Researcher: An arginine in a loop of the target, an aldo/keto reductase from Clostridiaceae, meets two helices and the short strand of our 75-residue minibinder.

The target's sequence is: MDRVKLNENFELSRIVQGMWRANKWNKSPKEVLKFMQECIELGITSFDTADIYMTEELQGNAMNLKKSLRYNIEIITKCGIKLPGRLVDCKVHHYDSSKDHIKFSIESSLKRLQTDYVDLLLIHRPDYLMNPEEMAEAFNELHNEGKVLNFGVSNFTPSQVDMLKTYLDFPIVTNQVEISPVRLEPFIDGTLDNCLKNKMTPMAWSPLAGGKIFNVEDERGRRLMTTLNKRKE

The starting binder is: DIEFILEVDKLLKKLLDAIDNDDTEEFKKEIKKLVEIVKEEEPDDEEPSHESMEFFFSAFENMSRNGQKLFLSID

Modelled complex:
Amino acid sequence: MDRVKLNENFELSRIVQGMWRANKWNKSPKEVLKFMQECIELGITSFDTADIYMTEELQGNAMNLKKSLRYNIEIITKCGIKLPGRLVDCKVHHYDSSKDHIKFSIESSLKRLQTDYVDLLLIHRPDYLMNPEEMAEAFNELHNEGKVLNFGVSNFTPSQVDMLKTYLDFPIVTNQVEISPVRLEPFIDGTLDNCLKNKMTPMAWSPLAGGKIFNVEDERGRRLMTTLNKRKE
Amino acid sequence: DIEFILEVDKLLKKLLDAIDNDDTEEFKKEIKKLVEIVKEEEPDDEEPSHESMEFFFSAFENMSRNGQKLFLSID
């Protein structure tokens, strides 16, 4: 399986394994470690998580069982979503890309992941009140401290990418967006064209059915999980 | 649950390998497997068709040929 180059000296596996579901697997760190090793044997070396998935600590505990694994994988995490009852004390679901929040979130993620650095940080959702100068300051400090090697965004519009780019001395290497057989808007709304313009590599999330296939809280996702479990057993 | 995820990973790897090798028959074979999985879970009107699946993964190949590679972040 070919690898994809996103920047000088930065590449990912073409399939990126999402870790969102790890919180619901009910598996030990040893079992998660075995899963990650099996992904690597398939050529899947890149693992996509986020602070609000509440899975970083489990991944960190798994990687701590075999510390050499860290050098064989790429870790992608995300920050910028605040949900009541998770990680931070807030009243409503909102987005925060302030310098202080970005730095706090990543330093906390590094502790949970039990690693000194992540290969890629994504801003999970655009904060419509974002200050790109503050974001750029946070990114520069995290990079200079060796805590984040590369930066990207997720679910940003073309104008939001172009705005942020003007404050950065380094590339935004990716925009992670919803693209699937039932979600084709990024092909026609300028999102993928913007990736070509900026020489960014797009990353599709939920490519199998716009997230519904694996959403256990959704009735359709619940039916799918039940049928797939029956076929395995 | 983990074992199902690995089966999906293996299927997607085969699909991407078929794309990289210009193996149209294998590509269509793996697409049929994906549609079959979705149809069993979603017998209602919201399932992707063979045509939409082929379009999506053909667009993935086309972007790769234009130097822009589409990554798959599996949920």
């Amino acid at each position: 399986m070919d690898r994809v180059k996103l920047n000088e000296n930065f590449e990912l596996s073409r399939i990126v394994q999402g870790m969102w579901r790890a919180n619901k697997w009910n598996k030990s760190p040893k079992e998660v470690l075995k899963f990650m090793q099996e992904c690597i044997e398939l050529g899947i070396t890149s693992f996509d998580t986020a602070d609000i998935y509440m899975t970083e600590e489990l991944q960190g505990n798994a990687m701590n069982l075999k510390k050499s694994l860290r050098y064989n994988i790429e870790i992608i995490t995300k920050c910028g979503i605040k949900l009541p009852g998770r990680l931070v004390d807030c009243k409503v679901h909102h987005y925060d890309s302030s310098k202080d929040h970005i730095k706090f979130s990543i330093e906390s993620s590094l502790k949970r992941l039990q690693t000194d650095y992540v290969d890629l940080l994504l801003i999970h959702r655009p904060d419509y009140l974002m200050n790109p100068e503050e974001m750029a300051e946070a990114f520069n400090e995290l990079h200079n401290e060796g805590k984040v090697l590369n930066f990207g965004v997720s679910n940003f519009t073309p104008s939001q990418v172009d705005m942020l780019k003007t404050y950065l001395d380094f590339p935004i290497v990716t925009n992670q967006v919803e693209i699937s057989p039932v979600r084709l808007e990024p092909f026609i709304d300028g999102t993928l064209d913007n990736c070509l313009k900026n020489k960014m590599t797009p990353m599709a999330w939920s490519p199998l059915a716009g997230g519904k296939i694996f959403n256990v809280e959704d009735e359709r996702g619940r039916r799918l999980m039940t049928t797939l479990n029956k076929r395995k057993e | 649950d983990i074992e199902f995820i690995l089966e999906v990973d293996k299927l997607l790897k085969k699909l991407l390998d078929a794309i990289d090798n210009d193996d149209t028959e294998e590509f269509k074979k793996e697409i049929k497997k994906l549609v079959e999985i979705v149809k069993e879970e979603e017998p209602d009107d919201e399932e992707p068709s063979h045509e939409s699946m082929e379009f999506f993964f053909s667009a993935f190949e086309n972007m790769s040929r234009n130097g822009q590679k589409l990554f798959l972040s599996i949920d």

How do they fit together?

Modeller: Every structure here is computed, and each effect reflects a prediction of interface quality rather than a measurement. That arginine is target R14. The binder's first helix lies along target W25, F35 and L42, and its third covers target P181 to F187. Its C-terminal strand pairs with the target's backbone around V16 and A204.

Researcher: What do the binder substitutions F60L, Q68M and I74V do?

Modeller: Predicted binding is reduced. Originally, binder F60 rests on target R14, Q68 lies against target L196 and P202, and I74 makes backbone hydrogen bonds to target V16 and G18. The variant cannot be placed reliably, so the cause is unclear.

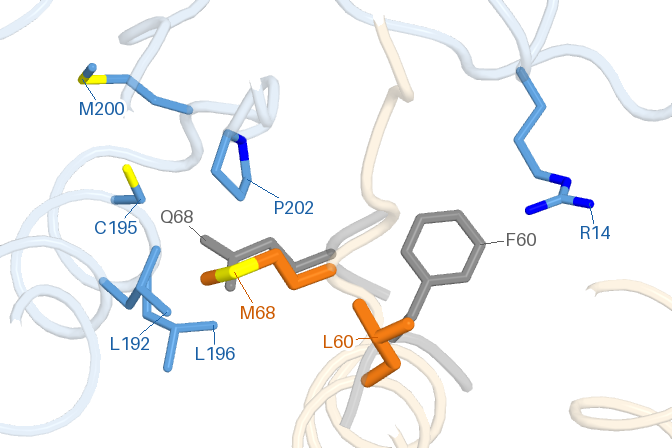
Q68M and F60L near target R14, L196 and P202, with old side chains gray, new ones orange and target residues blue. Each close-up shows one of several predicted models, with close polar atoms joined by dashes; the text goes by what most predictions agree on, which may be fewer bonds.

Researcher: And F4L and L6N in the first helix, with K69N before the strand?

Modeller: This ranks lower than the start. Binder F4 had covered target F214, L6 had met target F35 and E38, and K69 had touched target V4. Shrinking the helix's nonpolar surface may outweigh any relief of repulsion between K69 and target R14, but there is no dependable pose to check.

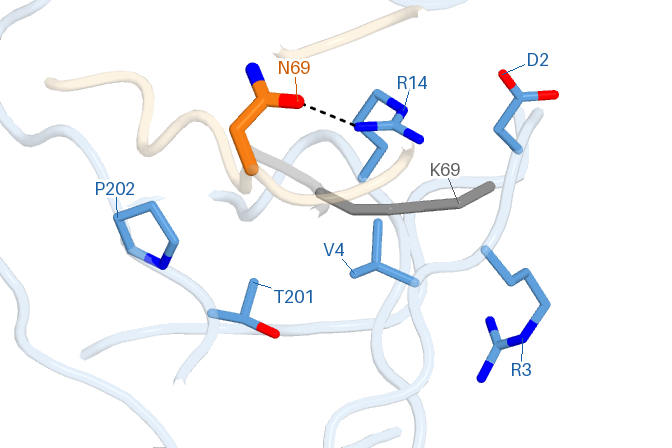
K69N beside target D2, V4 and R14.

Researcher: What about F4Y with L12D, both in the first helix?

Modeller: It comes out behind in the prediction, so the start remains the best design so far. Tyrosine adds a hydroxyl to the ring that met target F214, while aspartate puts a charge where binder L12 grazed target I15 and L208. Those greasy neighbours may disfavor polarity, though the variant's placement is uncertain.

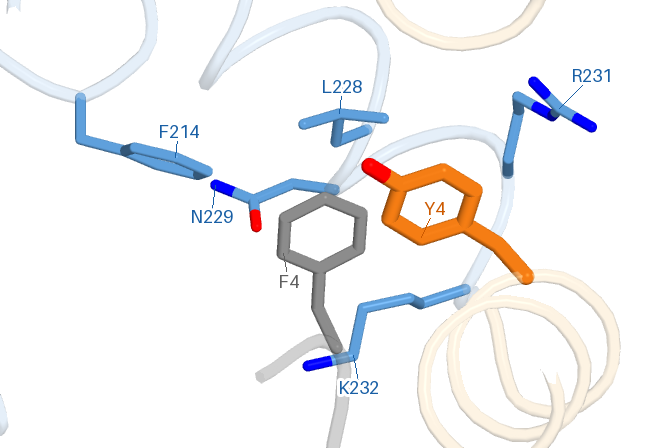
F4Y near target F214, with the variant laid onto the earlier design's pose.

Researcher: How does F71I in the strand fare with I74V just beyond it?

Modeller: Predicted binding is greatly improved, and both carry forward. Binder I71 keeps the backbone pairing and the contacts with target V4, L6, L12, V16, T201 and M203, while leaving target S13 and R14. Binder V74 retains its backbone bonds and now nestles against target I15 and Q17. Beta-branched isoleucine suits strands and may fit better than a ring, but neither substitution is isolated.

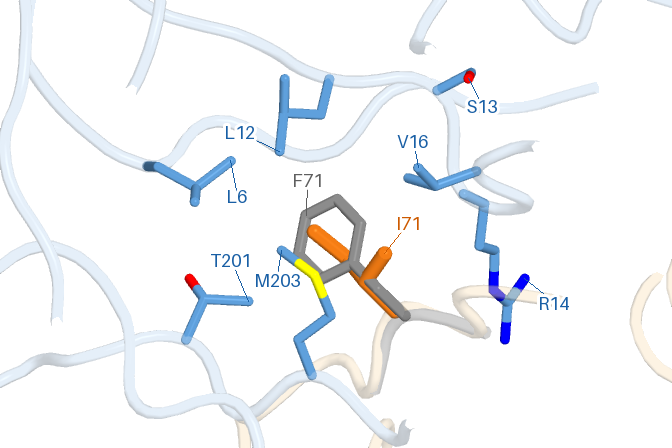
F71I among target L6, L12, V16 and M203.

Researcher: From there, what about Q68K and L70S in the loop before the strand?

Modeller: The pair is predicted to be very damaging. Binder Q68 had hydrogen-bonded to the backbone of target L192 and leaned on target L196 and P202, whereas lysine finds no lasting partner. Binder L70 had covered target P202, M203 and A204, and serine only skims the surface. Lost hydrophobic contact is a plausible cause.

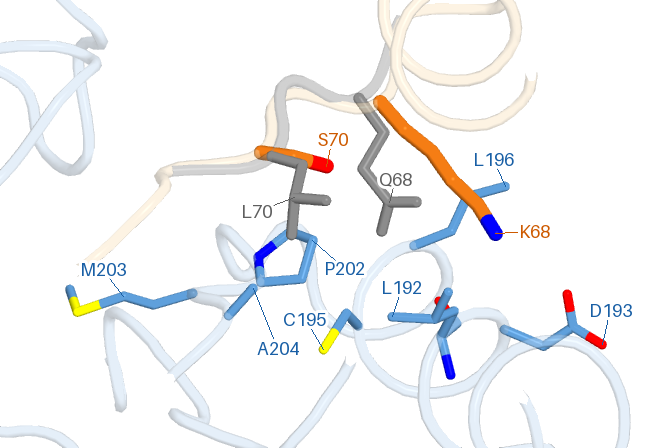
Q68K and L70S near target L192, L196, P202 and A204.

Researcher: And D1H at the N-terminus with F60Q in the third helix?

Modeller: That ranks far lower. Binder H1 stacks against target W25 and hydrogen-bonds to it, where aspartate hardly reached. However, Q60 largely gives up the phenylalanine's contact with target R14, and binder L34 leaves target L208. These losses may outweigh the gain.

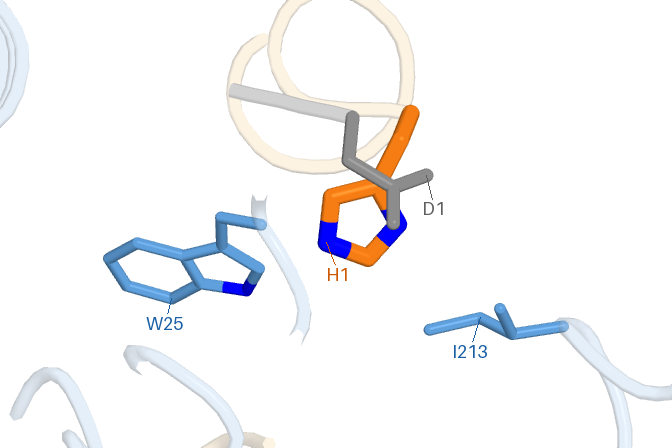
D1H beside target W25 and I213.

Researcher: What happens with D1Y, F55L and Q68F?

Modeller: Predicted binding is sharply reduced. In the best design so far, binder D1 and F55 have little or no steady contact, while Q68 bonds to the backbone of target L192. A phenylalanine side chain cannot make that bond, but without a trustworthy pose the contacts don't settle the cause.

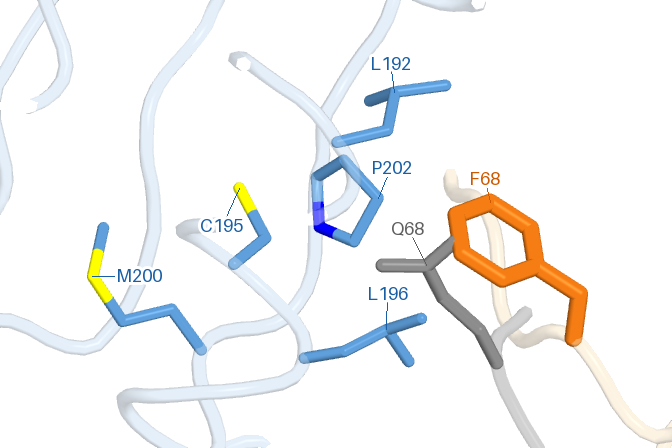
Q68F near target L192, L196 and P202.

Researcher: How about S64Y in the third helix with K69V?

Modeller: It falls far behind in the prediction, with no well-defined placement. Valine cannot keep binder K69's salt bridge to target D2, and tyrosine adds bulk where S64 just brushed target R14. Either could be responsible.

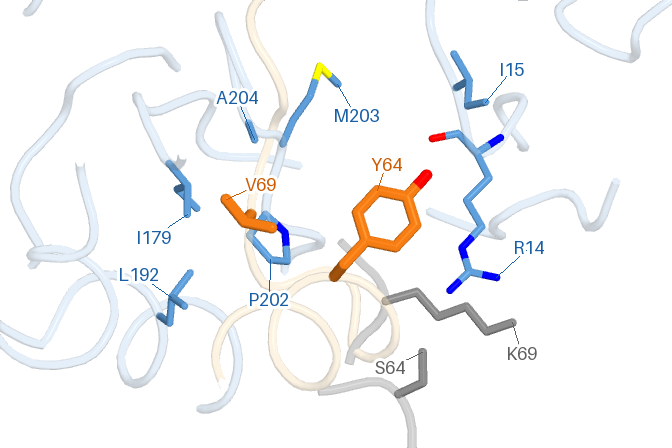
K69V and S64Y near target R14, I15 and P202, with the variant laid onto the earlier design's pose.

Researcher: And the loop substitutions E42Y and Q68R?

Modeller: This variant ranks far higher and becomes the best design so far. Binder E42 had scarcely met target G211, whereas Y42 hydrogen-bonds to target R21. Binder R68 stays against target L196 but loses the glutamine's other contacts. Elsewhere, target R14 gains a hydrogen bond from binder S64 and loses its salt bridge with binder D20. Such mixed changes don't readily explain so large a gain.

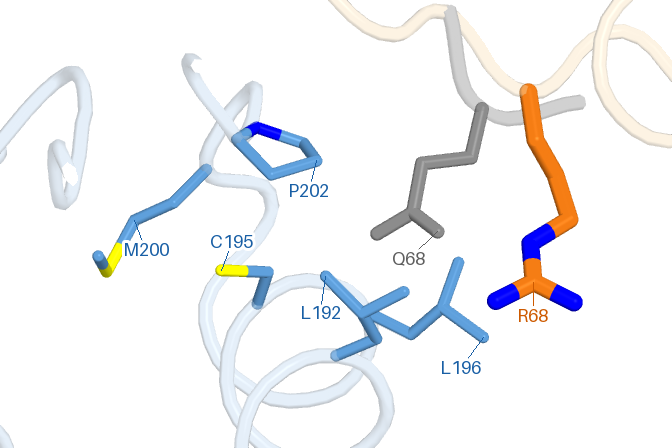
Q68R beside target L192, L196 and P202.

Researcher: What do L6K and V74A do to that design?

Modeller: They are predicted to be highly damaging. Binder K6 still touches target F35 and forms a salt bridge with target E38. Binder A74 keeps its backbone bonds but no longer reaches target I15 and Q17, and neighbouring S73 loses contact with target V16. Alanine may leave the site underfilled, though lysine could also cost something.

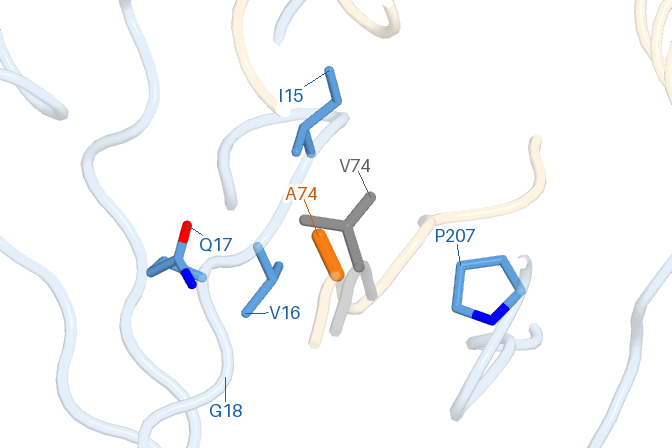
V74A near target I15, V16, Q17 and G18.

Researcher: What about M53E in the third helix, with V74T and D75N at the tail?

Modeller: Predicted binding is improved, and all three are kept. Threonine has roughly valine's shape, but its hydroxyl lets binder T74 hydrogen-bond to target Q17 and the backbone of V16 and G18. Binder D75 had contacted target Q17, W20 and S206. N75 now bonds to target D48 and Y53 and the backbone of M19, W20, D48 and S206. A neutral amide that donates hydrogen bonds probably suits this spot better than an acid. Binder E53 mostly loses methionine's contact with target P181, so the tail seems the likelier source of the gain.

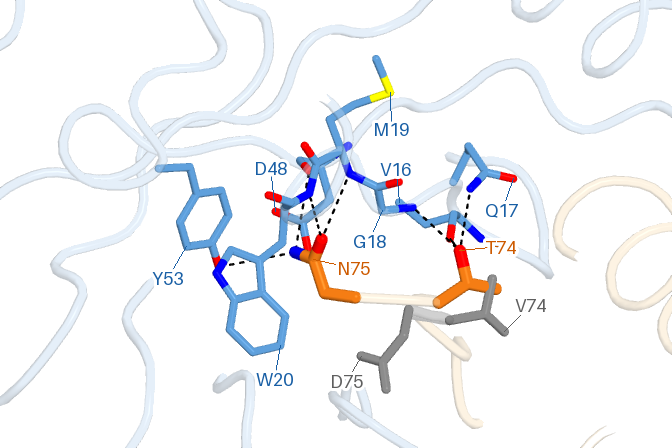
D75N and V74T among target Q17, G18, W20, D48 and Y53.

Researcher: How do P48R, A59K and L70I compare with that?

Modeller: They rank much lower. Binder R48, in a loop, trades proline's contacts with target P181 and V182 for target L208, while K59 stays on target F187 as alanine did. Binder I70 keeps target P202 but loses M203 and A204. Both loops seem less well seated, though the blame cannot be divided.

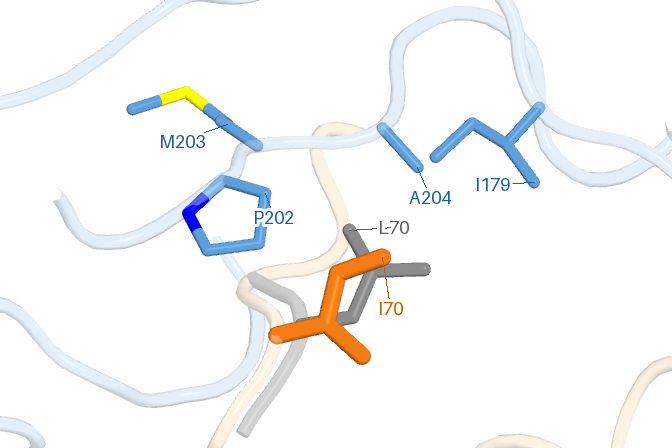
L70I beside target I179, P202, M203 and A204.

Researcher: And L70Q with N75D?

Modeller: Predicted binding is greatly reduced, and no reliable pose emerges. Glutamine brings polarity to the nonpolar patch around target P202 that leucine covered. Aspartate removes the amide donor near target D48, although earlier designs are placed with D75, which casts some suspicion on L70Q.

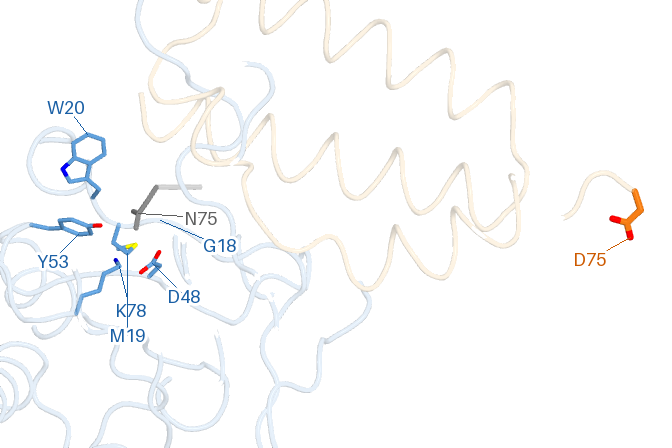
N75D near target W20, D48 and Y53, with the variant laid onto the earlier design's pose.

Researcher: What of E46D, F55V and T74V?

Modeller: The variant comes out far behind in the prediction. The shorter binder D46 leaves target V182 and only grazes N215, and V55 loses the ring's hold on target L184 and F187. Binder V74 keeps backbone pairing but lacks the hydroxyl bonds. Since valine served there in earlier leading designs, the other losses may well contribute.

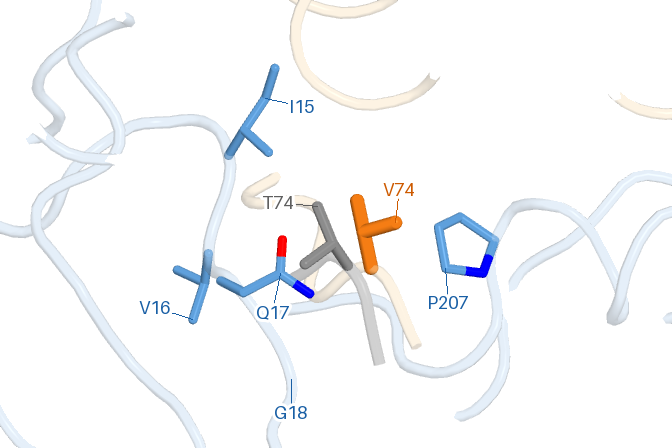
T74V beside target V16, Q17 and G18.

Researcher: And S52L in the third helix with L70I?

Modeller: This ranks far lower. Binder S52 had been marginally near target P181 and L184, whereas L52 meets target F214. Binder I70 gains target I179 and F187 but loses A204. The whole binder shifts, taking its V38 off target L208 and its E46 off target V182, so the new contacts may come at the expense of the overall fit.

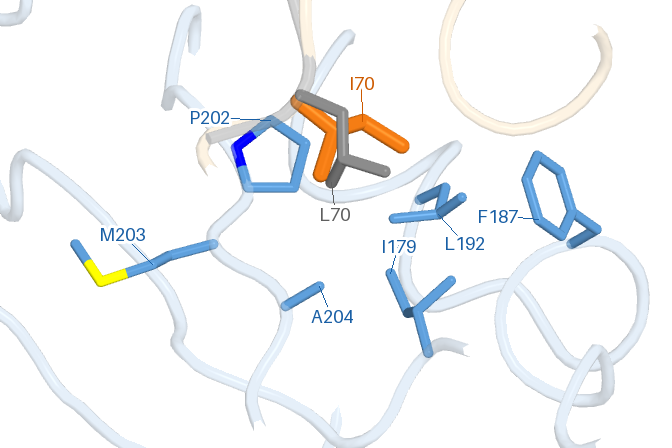
L70I among target I179, F187, P202 and M203.

Researcher: Which design is best overall?

Modeller: The one carrying E42Y, M53E, Q68R, F71I, I74T and D75N relative to the start. It ranks far higher than the starting binder, and its interface is predicted with confidence.

Its sequence is: DIEFILEVDKLLKKLLDAIDNDDTEEFKKEIKKLVEIVKEEYPDDEEPSHESEEFFFSAFENMSRNGRKLILSTN

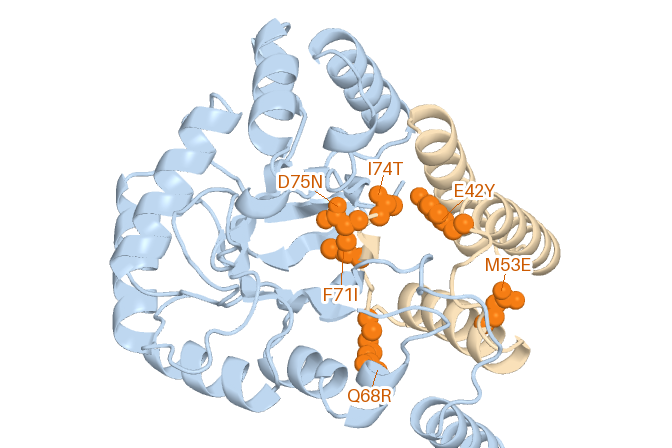
The final complex, with the target pale blue, the binder pale orange and side chains that differ from the start as orange spheres.

Researcher: So what does this target want from a binder?

Modeller: The predictions favor a strand paired with the target's backbone on both sides, with isoleucine at binder position 71 in the hydrophobic pocket around target V16 and M203. Beyond it, they favor neutral hydrogen-bonding side chains: binder S73, T74 and N75, facing target Q17, D48 and Y53. Nonpolar helix faces support this, with binder I2, I5 and L6 on target F35, and binder F55 and F56 around target L184. Binder Y42 and R68 are favored as a pair.

Because substitutions come in groups, the cautions are inferences. The predictions favor keeping leucine at binder position 70, since every variant replacing it ranks far lower, even with isoleucine. They also argue against replacing the binder's rings at 4, 55 and 60, putting polar residues at 6 or 12, removing lysine at 69, or shrinking 74 to alanine.